# A nanobody on a treponemal phosphoesterase: reading the interface

## The surface to be covered

The nanobody covers a mostly greasy surface on a phosphoesterase from Treponema sp., formed by a short helix, the edges of several strands, nearby loops and the end of the chain. Poses and binding effects alike are computed here; they are plausible, but nobody has measured them.

Target sequence: MNTFKQNYLTNLIGTQEAVDSLANMEKARLLVVSDSHGNFNSLKTIVQEFGSECDGMIFCGDGIEDIARLVEIAESVPPVLGVVEGNNDPDTYPINDECIKVPLSCSLIAAGHNVFFTHGHRYSLYEGLDGMKEVASNIGCDAVLFGHTHVCFSALTSGNIFVLNPGSCSRPRQGQPSVFAILEVEKGKGYNDAVFYQVVPGERKTFVPELVIF

Starting binder: EVQLVESGGGLVQPGGSLRLSCAASGVTGRIIAAGWFRQAPGKGREFVATHLDYLGFVRTNYADSVKGRFTISRDNAGNSVYLQMNSLRAEDTAVYYCLFVALRPGSSPGVYKYWGQGTQVTVSS

Modelled complex:
Amino acid sequence: MNTFKQNYLTNLIGTQEAVDSLANMEKARLLVVSDSHGNFNSLKTIVQEFGSECDGMIFCGDGIEDIARLVEIAESVPPVLGVVEGNNDPDTYPINDECIKVPLSCSLIAAGHNVFFTHGHRYSLYEGLDGMKEVASNIGCDAVLFGHTHVCFSALTSGNIFVLNPGSCSRPRQGQPSVFAILEVEKGKGYNDAVFYQVVPGERKTFVPELVIF
Amino acid sequence: EVQLVESGGGLVQPGGSLRLSCAASGVTGRIIAAGWFRQAPGKGREFVATHLDYLGFVRTNYADSVKGRFTISRDNAGNSVYLQMNSLRAEDTAVYYCLFVALRPGSSPGVYKYWGQGTQVTVSS
């Protein structure tokens, strides 16, 4: 259940109680989705199947209009929702009778882990991950979640910065499936690999990121 | 226009070695992966080895059947991929295909996949 009320200080969508609960949990499950590009049905499928099991949801950009429609299934939406502006999104968007800010980057705390998320379009991704990792490190985050490339990926990288791209839930390329990720985090422990799923109604079908590339 | 040129195949005795090469030209995006796949007569295409370079994060993977015998590598520019095949067996007989995967440049997200035409490897006494 999400209230779809935005916090002015954090830009996170949900009650302050939900945000504090997520930060202090022993274990947290995050639904990580990106690049819906106007395909609300894919996003709805994901949230209906996984949303009530997750403590937070992070959307890595390029689909704010699809995110806004999640009010139609608000009971299935995780109690904390973070969103960022992709290259095809506006920087504000109406949800119900209120206009929310859609920041270029955001962070949240889940089970004591500071998680940085952005779309990635404002970075020189051709030159590697270091730009996003440097920003995350400078603000005390231990993870970088991003989108934009539509290519799913996860790994613990140098400097103990966990990196995750959930891929695109609606616009895969080169015959790849539509995908998203579940990230489980635990207080006082290092990151585990994310689990990727294909968007298949009524079915939980996992996906191995290297197969998406190949 | 993208072109892939495979070389290094041929006939070899069991226990012998071959080095496959694949050179890509005309790729405009950042290459994030390269690999080798093979197809024996009457069988489907199977994974052999991959070299991932996802925006500076590097990892190699091998099929269980070739671990310890085959080594994948890339040149410094990343436009060529190699497969060193040692201790060859009759079961390694196949057409070997290289694959390059590149990020699309600019605002066009996703990847392009480029397959080679294949080079024959035959292992027989």

Numbering runs sequentially along each chain, so binder numbers may differ from antibody schemes.

On the target, Leu125, Tyr126 and Leu129 belong to the helix, Phe146, Phe153, Ala155 and Thr157 to strands, and Thr149 and Arg173 to loops. Phe214 ends the chain. In the starting pose, the binder's CDR2 lies over the helix and strands, with Phe57 on Phe153, Ala155 and Thr157. Its CDR3 spans the loops and the chain end, while CDR1 supplies Arg30, whose side chain hydrogen-bonds to the backbone of Tyr126. This design is the first baseline.

## CDR3 near the chain end

The first mutant carries Lys113Tyr in CDR3. It is expected to hurt, so the baseline stays. Lys113 rests against the target's Gln174 and Phe214, but the model gives no reliable placement for the tyrosine. Losing lysine's flexible, charged chain may be the cost, though the contacts cannot confirm it.

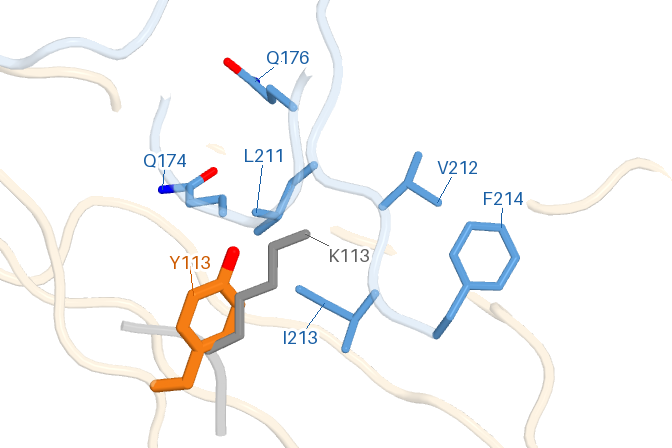
Lys113Tyr, with the old side chain in gray, the new one in orange and target residues, including Gln174 and Phe214, in blue. In every panel, a dashed line is a polar contact in that particular model; only those that persist from model to model count as bonds in the text.

The next swap is Val101Leu, also in CDR3. The prediction is again for weaker binding, and the baseline is kept. Val101 sits against the target's Phe214; where leucine goes is unclear. Its extra bulk may be unwelcome, but no trustworthy pose shows why.

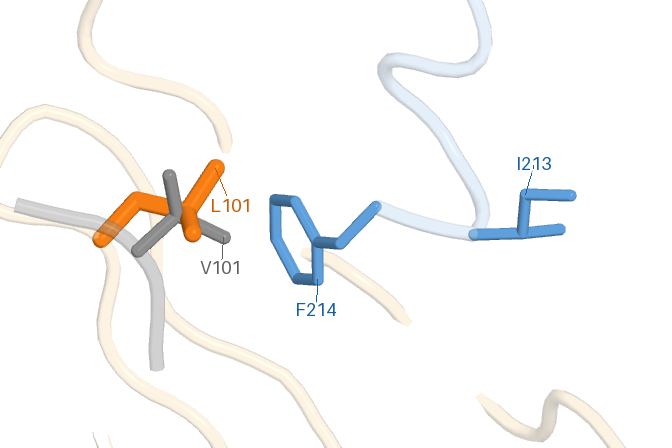
Val101Leu beside target residues Ile213 and Phe214.

## The Tyr126 side and CDR2

Pro105Leu changes a CDR3 residue facing the target's helix. This swap is expected to help a great deal, and the mutant becomes the baseline. Pro105 touches only Tyr126; Leu105 covers Tyr126 and Thr149, and its backbone hydrogen-bonds to Tyr126. Elsewhere, the binder's Tyr112 gains a hydrogen bond and packing with Arg173. Leucine's longer aliphatic side chain probably covers this patch better than proline's compact ring.

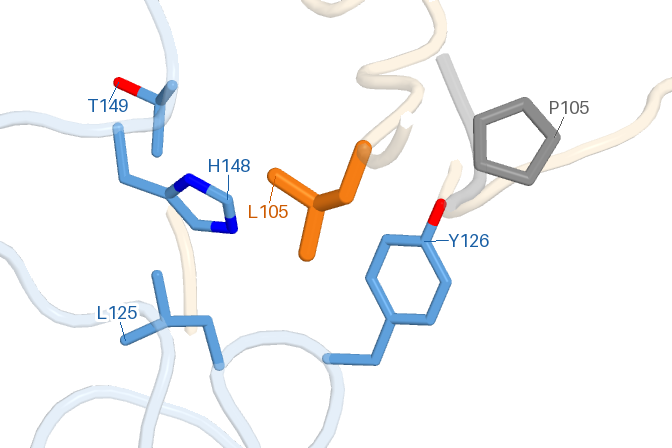
Pro105Leu, with the old binder laid onto the new pose, near target residues Leu125, Tyr126, His148 and Thr149.

A double mutant then combines Thr50Pro and Tyr54Phe, both in CDR2. Together they are expected to hurt badly, leaving the baseline unchanged. Thr50 lies against Phe214 of the target and Tyr54 against Phe153, but neither replacement has a dependable position. Both swaps remove a hydroxyl group, which may matter; the contacts do not settle it, or say which swap does the harm.

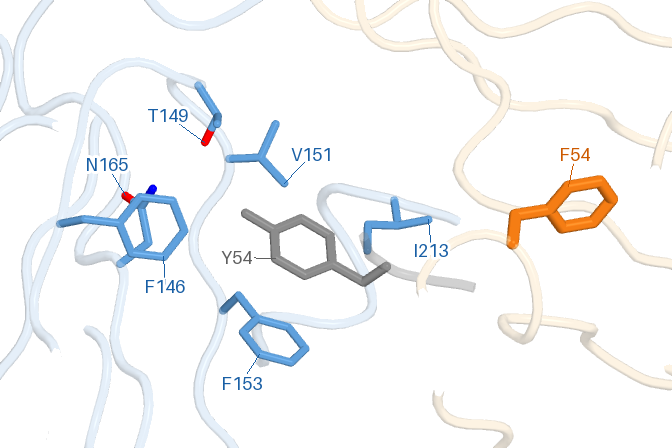
Tyr54Phe, laid onto the earlier design's pose, near target residues Phe146, Val151 and Phe153.

## From CDR1 across to Arg173

The following mutant pairs Arg30Glu in CDR1 with Lys113Arg in CDR3. A large loss is predicted, and neither swap is carried forward. Glu30 still lies on Tyr126 but gives up Arg30's side-chain hydrogen bond to that residue's backbone. In the baseline, Lys113 contacts Ile213 and Phe214 and bonds through its side chain to the backbone of Phe214. Arg113 instead bonds to the backbones of Gln174, Val212 and Ile213 while still covering Phe214. Farther off, Tyr112 loses Arg173 and Pro109 loses His150, while Tyr54 gains a hydrogen bond to Thr149 and Val111 gains contact with Arg173. The lost Arg30 bond may contribute, but the two swaps cannot be separated.

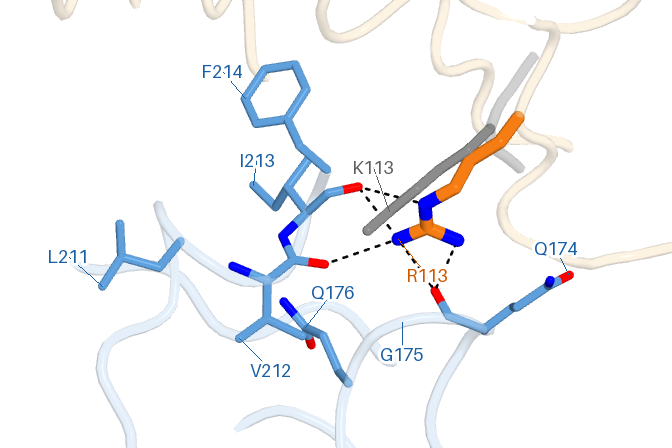
Lys113Arg near target residues Gln174, Val212, Ile213 and Phe214.

Ser108Asp comes next, in the part of CDR3 near Arg173. It is expected to make little difference, so the baseline remains. Serine and aspartate both only brush the target's Arg173, while Tyr112 loses its hydrogen bond and packing there. Aspartate's favorable charge near arginine may offset that loss.

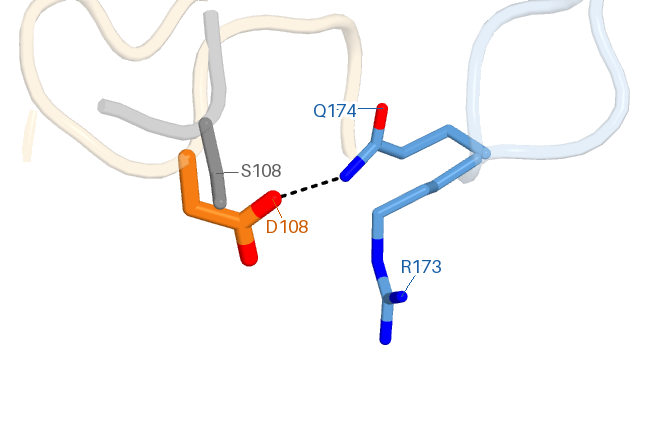
Ser108Asp near target residues Arg173 and Gln174.

Leu105Phe returns to the position facing Tyr126. Binding is expected to suffer badly, and Leu105 stays. Phe105 reaches Leu125 and Tyr126 but loses contact with Thr149 and the backbone hydrogen bond to Tyr126. Tyr112 also lets go of Arg173, while Pro109 trades His150 for Arg173. The larger, rigid ring probably suits this spot less well than leucine.

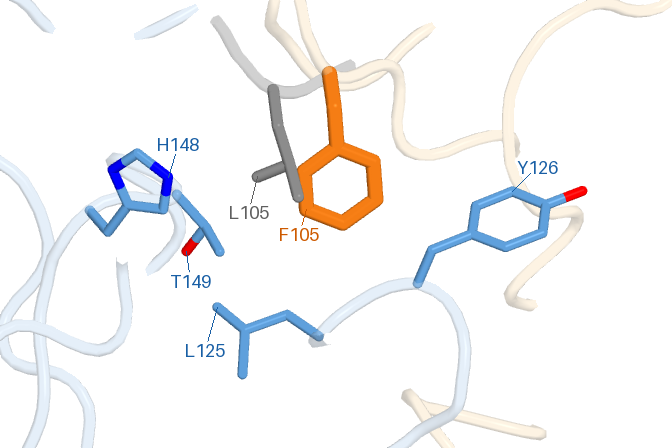
Leu105Phe near target residues Leu125, Tyr126, His148 and Thr149.

## Around Ile213 and Phe214

At the chain end, the next swap is Lys113Pro. It is expected to hurt, and the baseline holds. Proline exchanges lysine's contacts with Ile213 and Phe214, and its side-chain bond to the Phe214 backbone, for contact with Gln174. Other CDR3 residues shift too: Tyr112 loses its hydrogen bond to Arg173, for example, while Leu105 gains His148. Proline has no charged, extended chain to replace lysine's, a likely part of the cost.

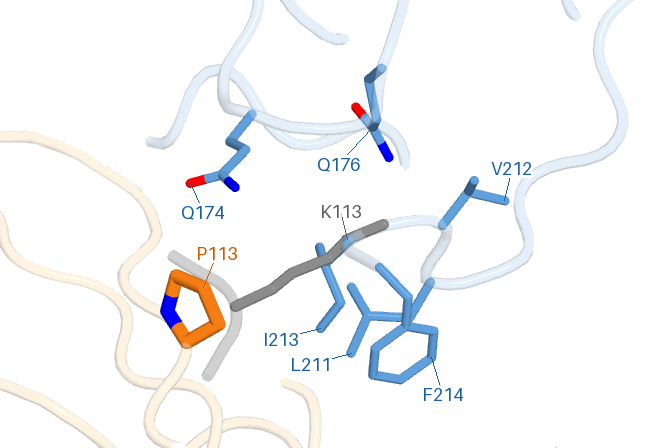
Lys113Pro near target residues Gln174, Ile213 and Phe214.

Lys113Thr tests a small polar residue in the same place. This mutant, too, is predicted to bind less well than the baseline, which is retained. Thr113 makes no lasting contact with the target, so the whole lysine anchor goes. Tyr54 gains a hydrogen bond to Thr149, but Tyr112 loses its bond to Arg173. Threonine is probably too short to do lysine's job.

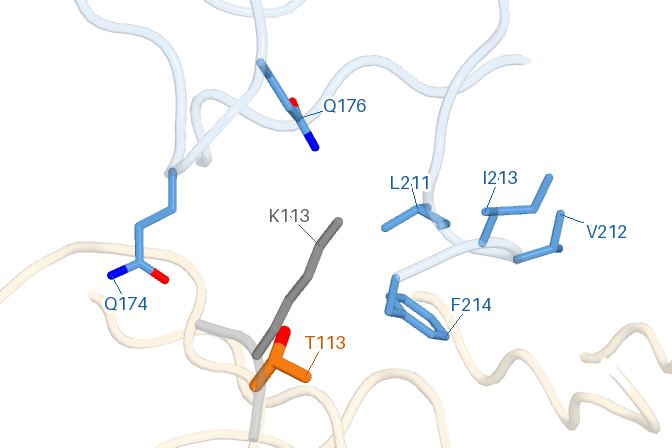
Lys113Thr near target residues Gln174, Ile213 and Phe214.

Val101Ser revisits CDR3 at Ile213. The swap is expected to help, and Ser101 enters the baseline. Val101 only grazes Ile213 in this pose, whereas Ser101 sits against it and its side chain hydrogen-bonds to its backbone. The binder's Ile32 and Val111 also gain contact with Ile213, and Leu52 with Phe214, although Tyr112 loses its bond to Arg173. A small polar side chain seems to suit this spot.

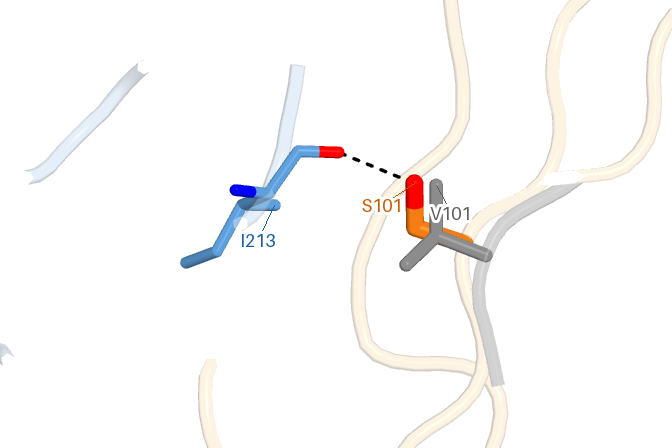
Val101Ser beside target residue Ile213.

Ala33Gly trims a CDR1 residue facing the chain end. It is expected to help, and the baseline now includes Gly33. Ala33 leans on Phe214, while Gly33 has only light contact with Ile213 and Phe214; Tyr54 gains contact with Val151. Less bulk may relieve crowding, but the contacts alone do not explain the gain.

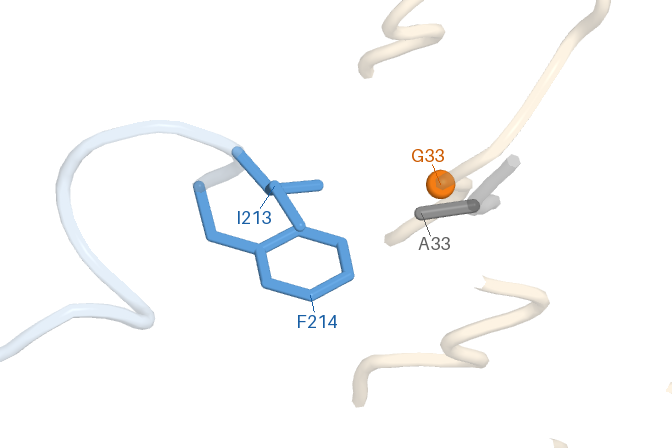
Ala33Gly near target residues Ile213 and Phe214.

## Charge beside Arg173

The next mutant joins Arg104Ala and Tyr112Asp, both in CDR3. The pair is expected to help, and both swaps are carried forward. Arg104 merely grazes Tyr126, and Ala104 lightly touches Tyr126 and Arg173. Tyr112 lies on Gln174, whereas Asp112 forms a salt bridge with Arg173. Nearby, the backbone of Ser108 gains a hydrogen bond to Arg173. Removing a positive charge and adding a negative one should both suit the target's arginine, but their shares of the gain are unknown.

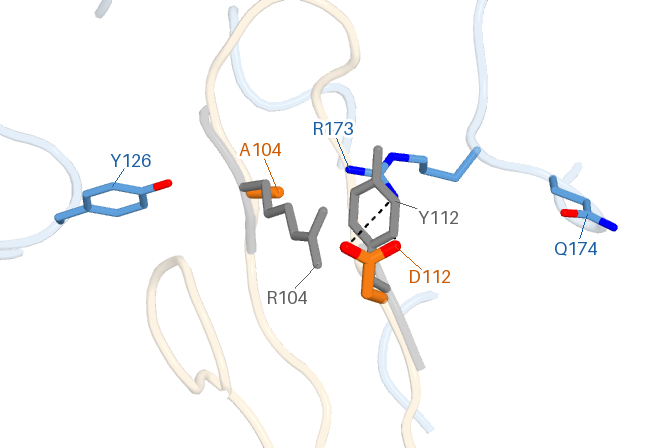
Arg104Ala and Tyr112Asp near target residues Tyr126, Arg173 and Gln174.

Gly29Ser is a CDR1 swap at the edge of the contact with Tyr126. Little change is expected, and the baseline keeps Gly29. Both residues only skim Tyr126, although the backbone of Leu103 gains a hydrogen bond to it. The position is probably too peripheral for a hydroxyl group to matter much.

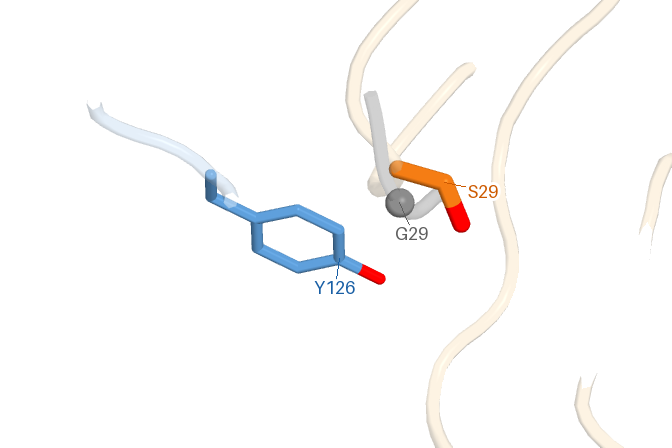
Gly29Ser near target residue Tyr126.

## Strands, helix and CDR3 core

Phe57Met alters the CDR2 residue lying over the strands. It is expected to hurt, so Phe57 remains. Methionine keeps Phe153 and Thr157 and adds Leu129, but loses Ala155; Tyr54 also loses Leu129. Losing the aromatic ring beside Phe153 may explain the cost.

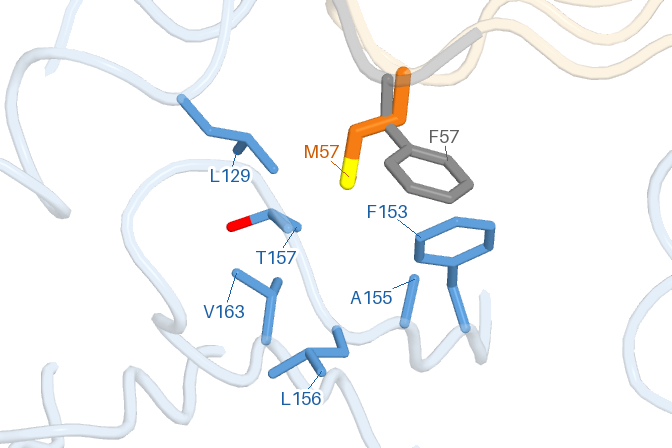
Phe57Met near target residues Leu129, Phe153, Ala155 and Thr157.

Another double mutant has Ala34Tyr in CDR1 and Leu103Val in CDR3. The pair is expected to leave binding about where it was, and the baseline stands. Tyr34, like Ala34, just skims Phe214. Val103 touches Tyr126 and Thr149 more lightly than Leu103 and brushes Val151. The side chain of Ser108 gains a hydrogen bond to Arg173 as the backbone of Pro109 loses one, so small gains and losses may cancel.

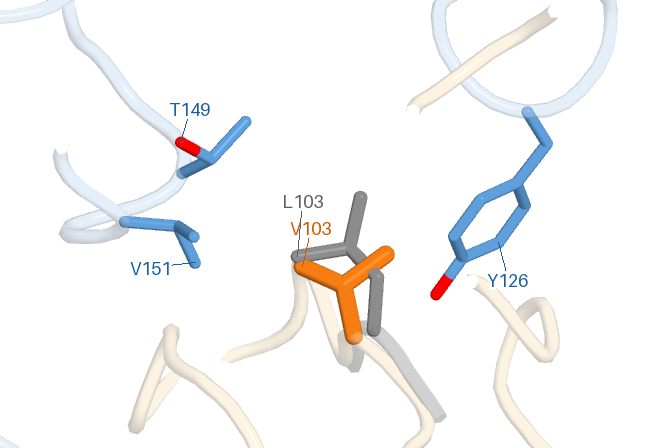
Leu103Val near target residues Tyr126, Thr149 and Val151.

Leu99Val and Leu105Phe, both in CDR3, are then tried together. They are expected to hurt, and neither is kept. Val99 has a looser hold on Phe214 than Leu99. Phe105 again reaches Leu125 and Tyr126 while losing Thr149 and the backbone hydrogen bond. Poorer fit at either position could contribute; this pair cannot divide the blame.

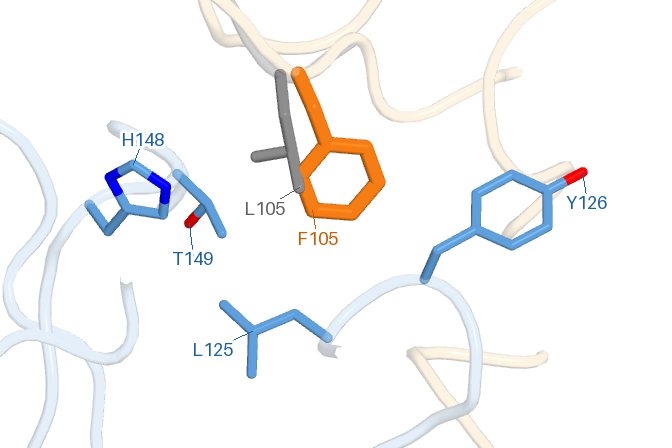
Leu105Phe near target residues Leu125, Tyr126, His148 and Thr149.

## The complete interface

The best design is the last baseline, combining Pro105Leu, Val101Ser, Ala33Gly, Arg104Ala and Tyr112Asp. It is predicted to bind far better than the starting binder.

Final binder: EVQLVESGGGLVQPGGSLRLSCAASGVTGRIIGAGWFRQAPGKGREFVATHLDYLGFVRTNYADSVKGRFTISRDNAGNSVYLQMNSLRAEDTAVYYCLFSALALGSSPGVDKYWGQGTQVTVSS

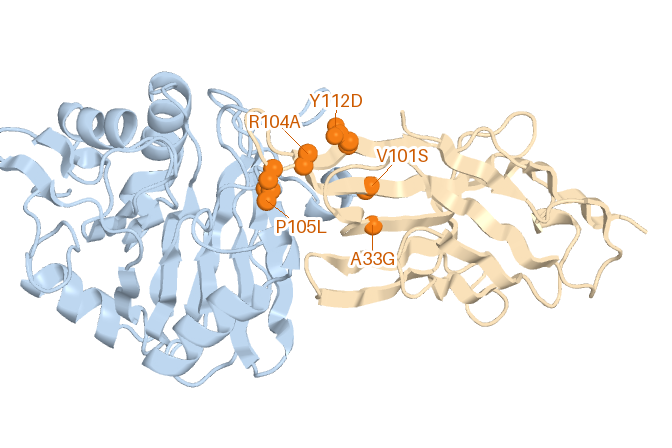
The whole final complex, with the target in pale blue, the binder in pale orange and the side chains that differ from the start as orange spheres.

## What this target wants from a binder

The predictions favor a greasy CDR3 contact at Tyr126 and Thr149. Leucine at 105 does this best among the residues tried; proline falls short, and phenylalanine does poorly both alone and alongside Leu99Val.

At Ile213 and Phe214, they favor lysine at 113, serine at 101 and glycine at 33. Tyrosine, proline and threonine are each expected to be worse at 113; arginine was tried only with Arg30Glu, so its own effect is uncertain. Extra bulk at 101 looks unwise.

Near Arg173, negative charge is the sensible choice. Asp112 makes a salt bridge, though its benefit is not separated from that of Ala104, and aspartate at 108 adds little.

Over the strands, Phe57 is preferred to methionine. Keeping Thr50, Tyr54 and Arg30 is prudent, although their replacements were tested only in pairs. Position 29 appears tolerant of a small change.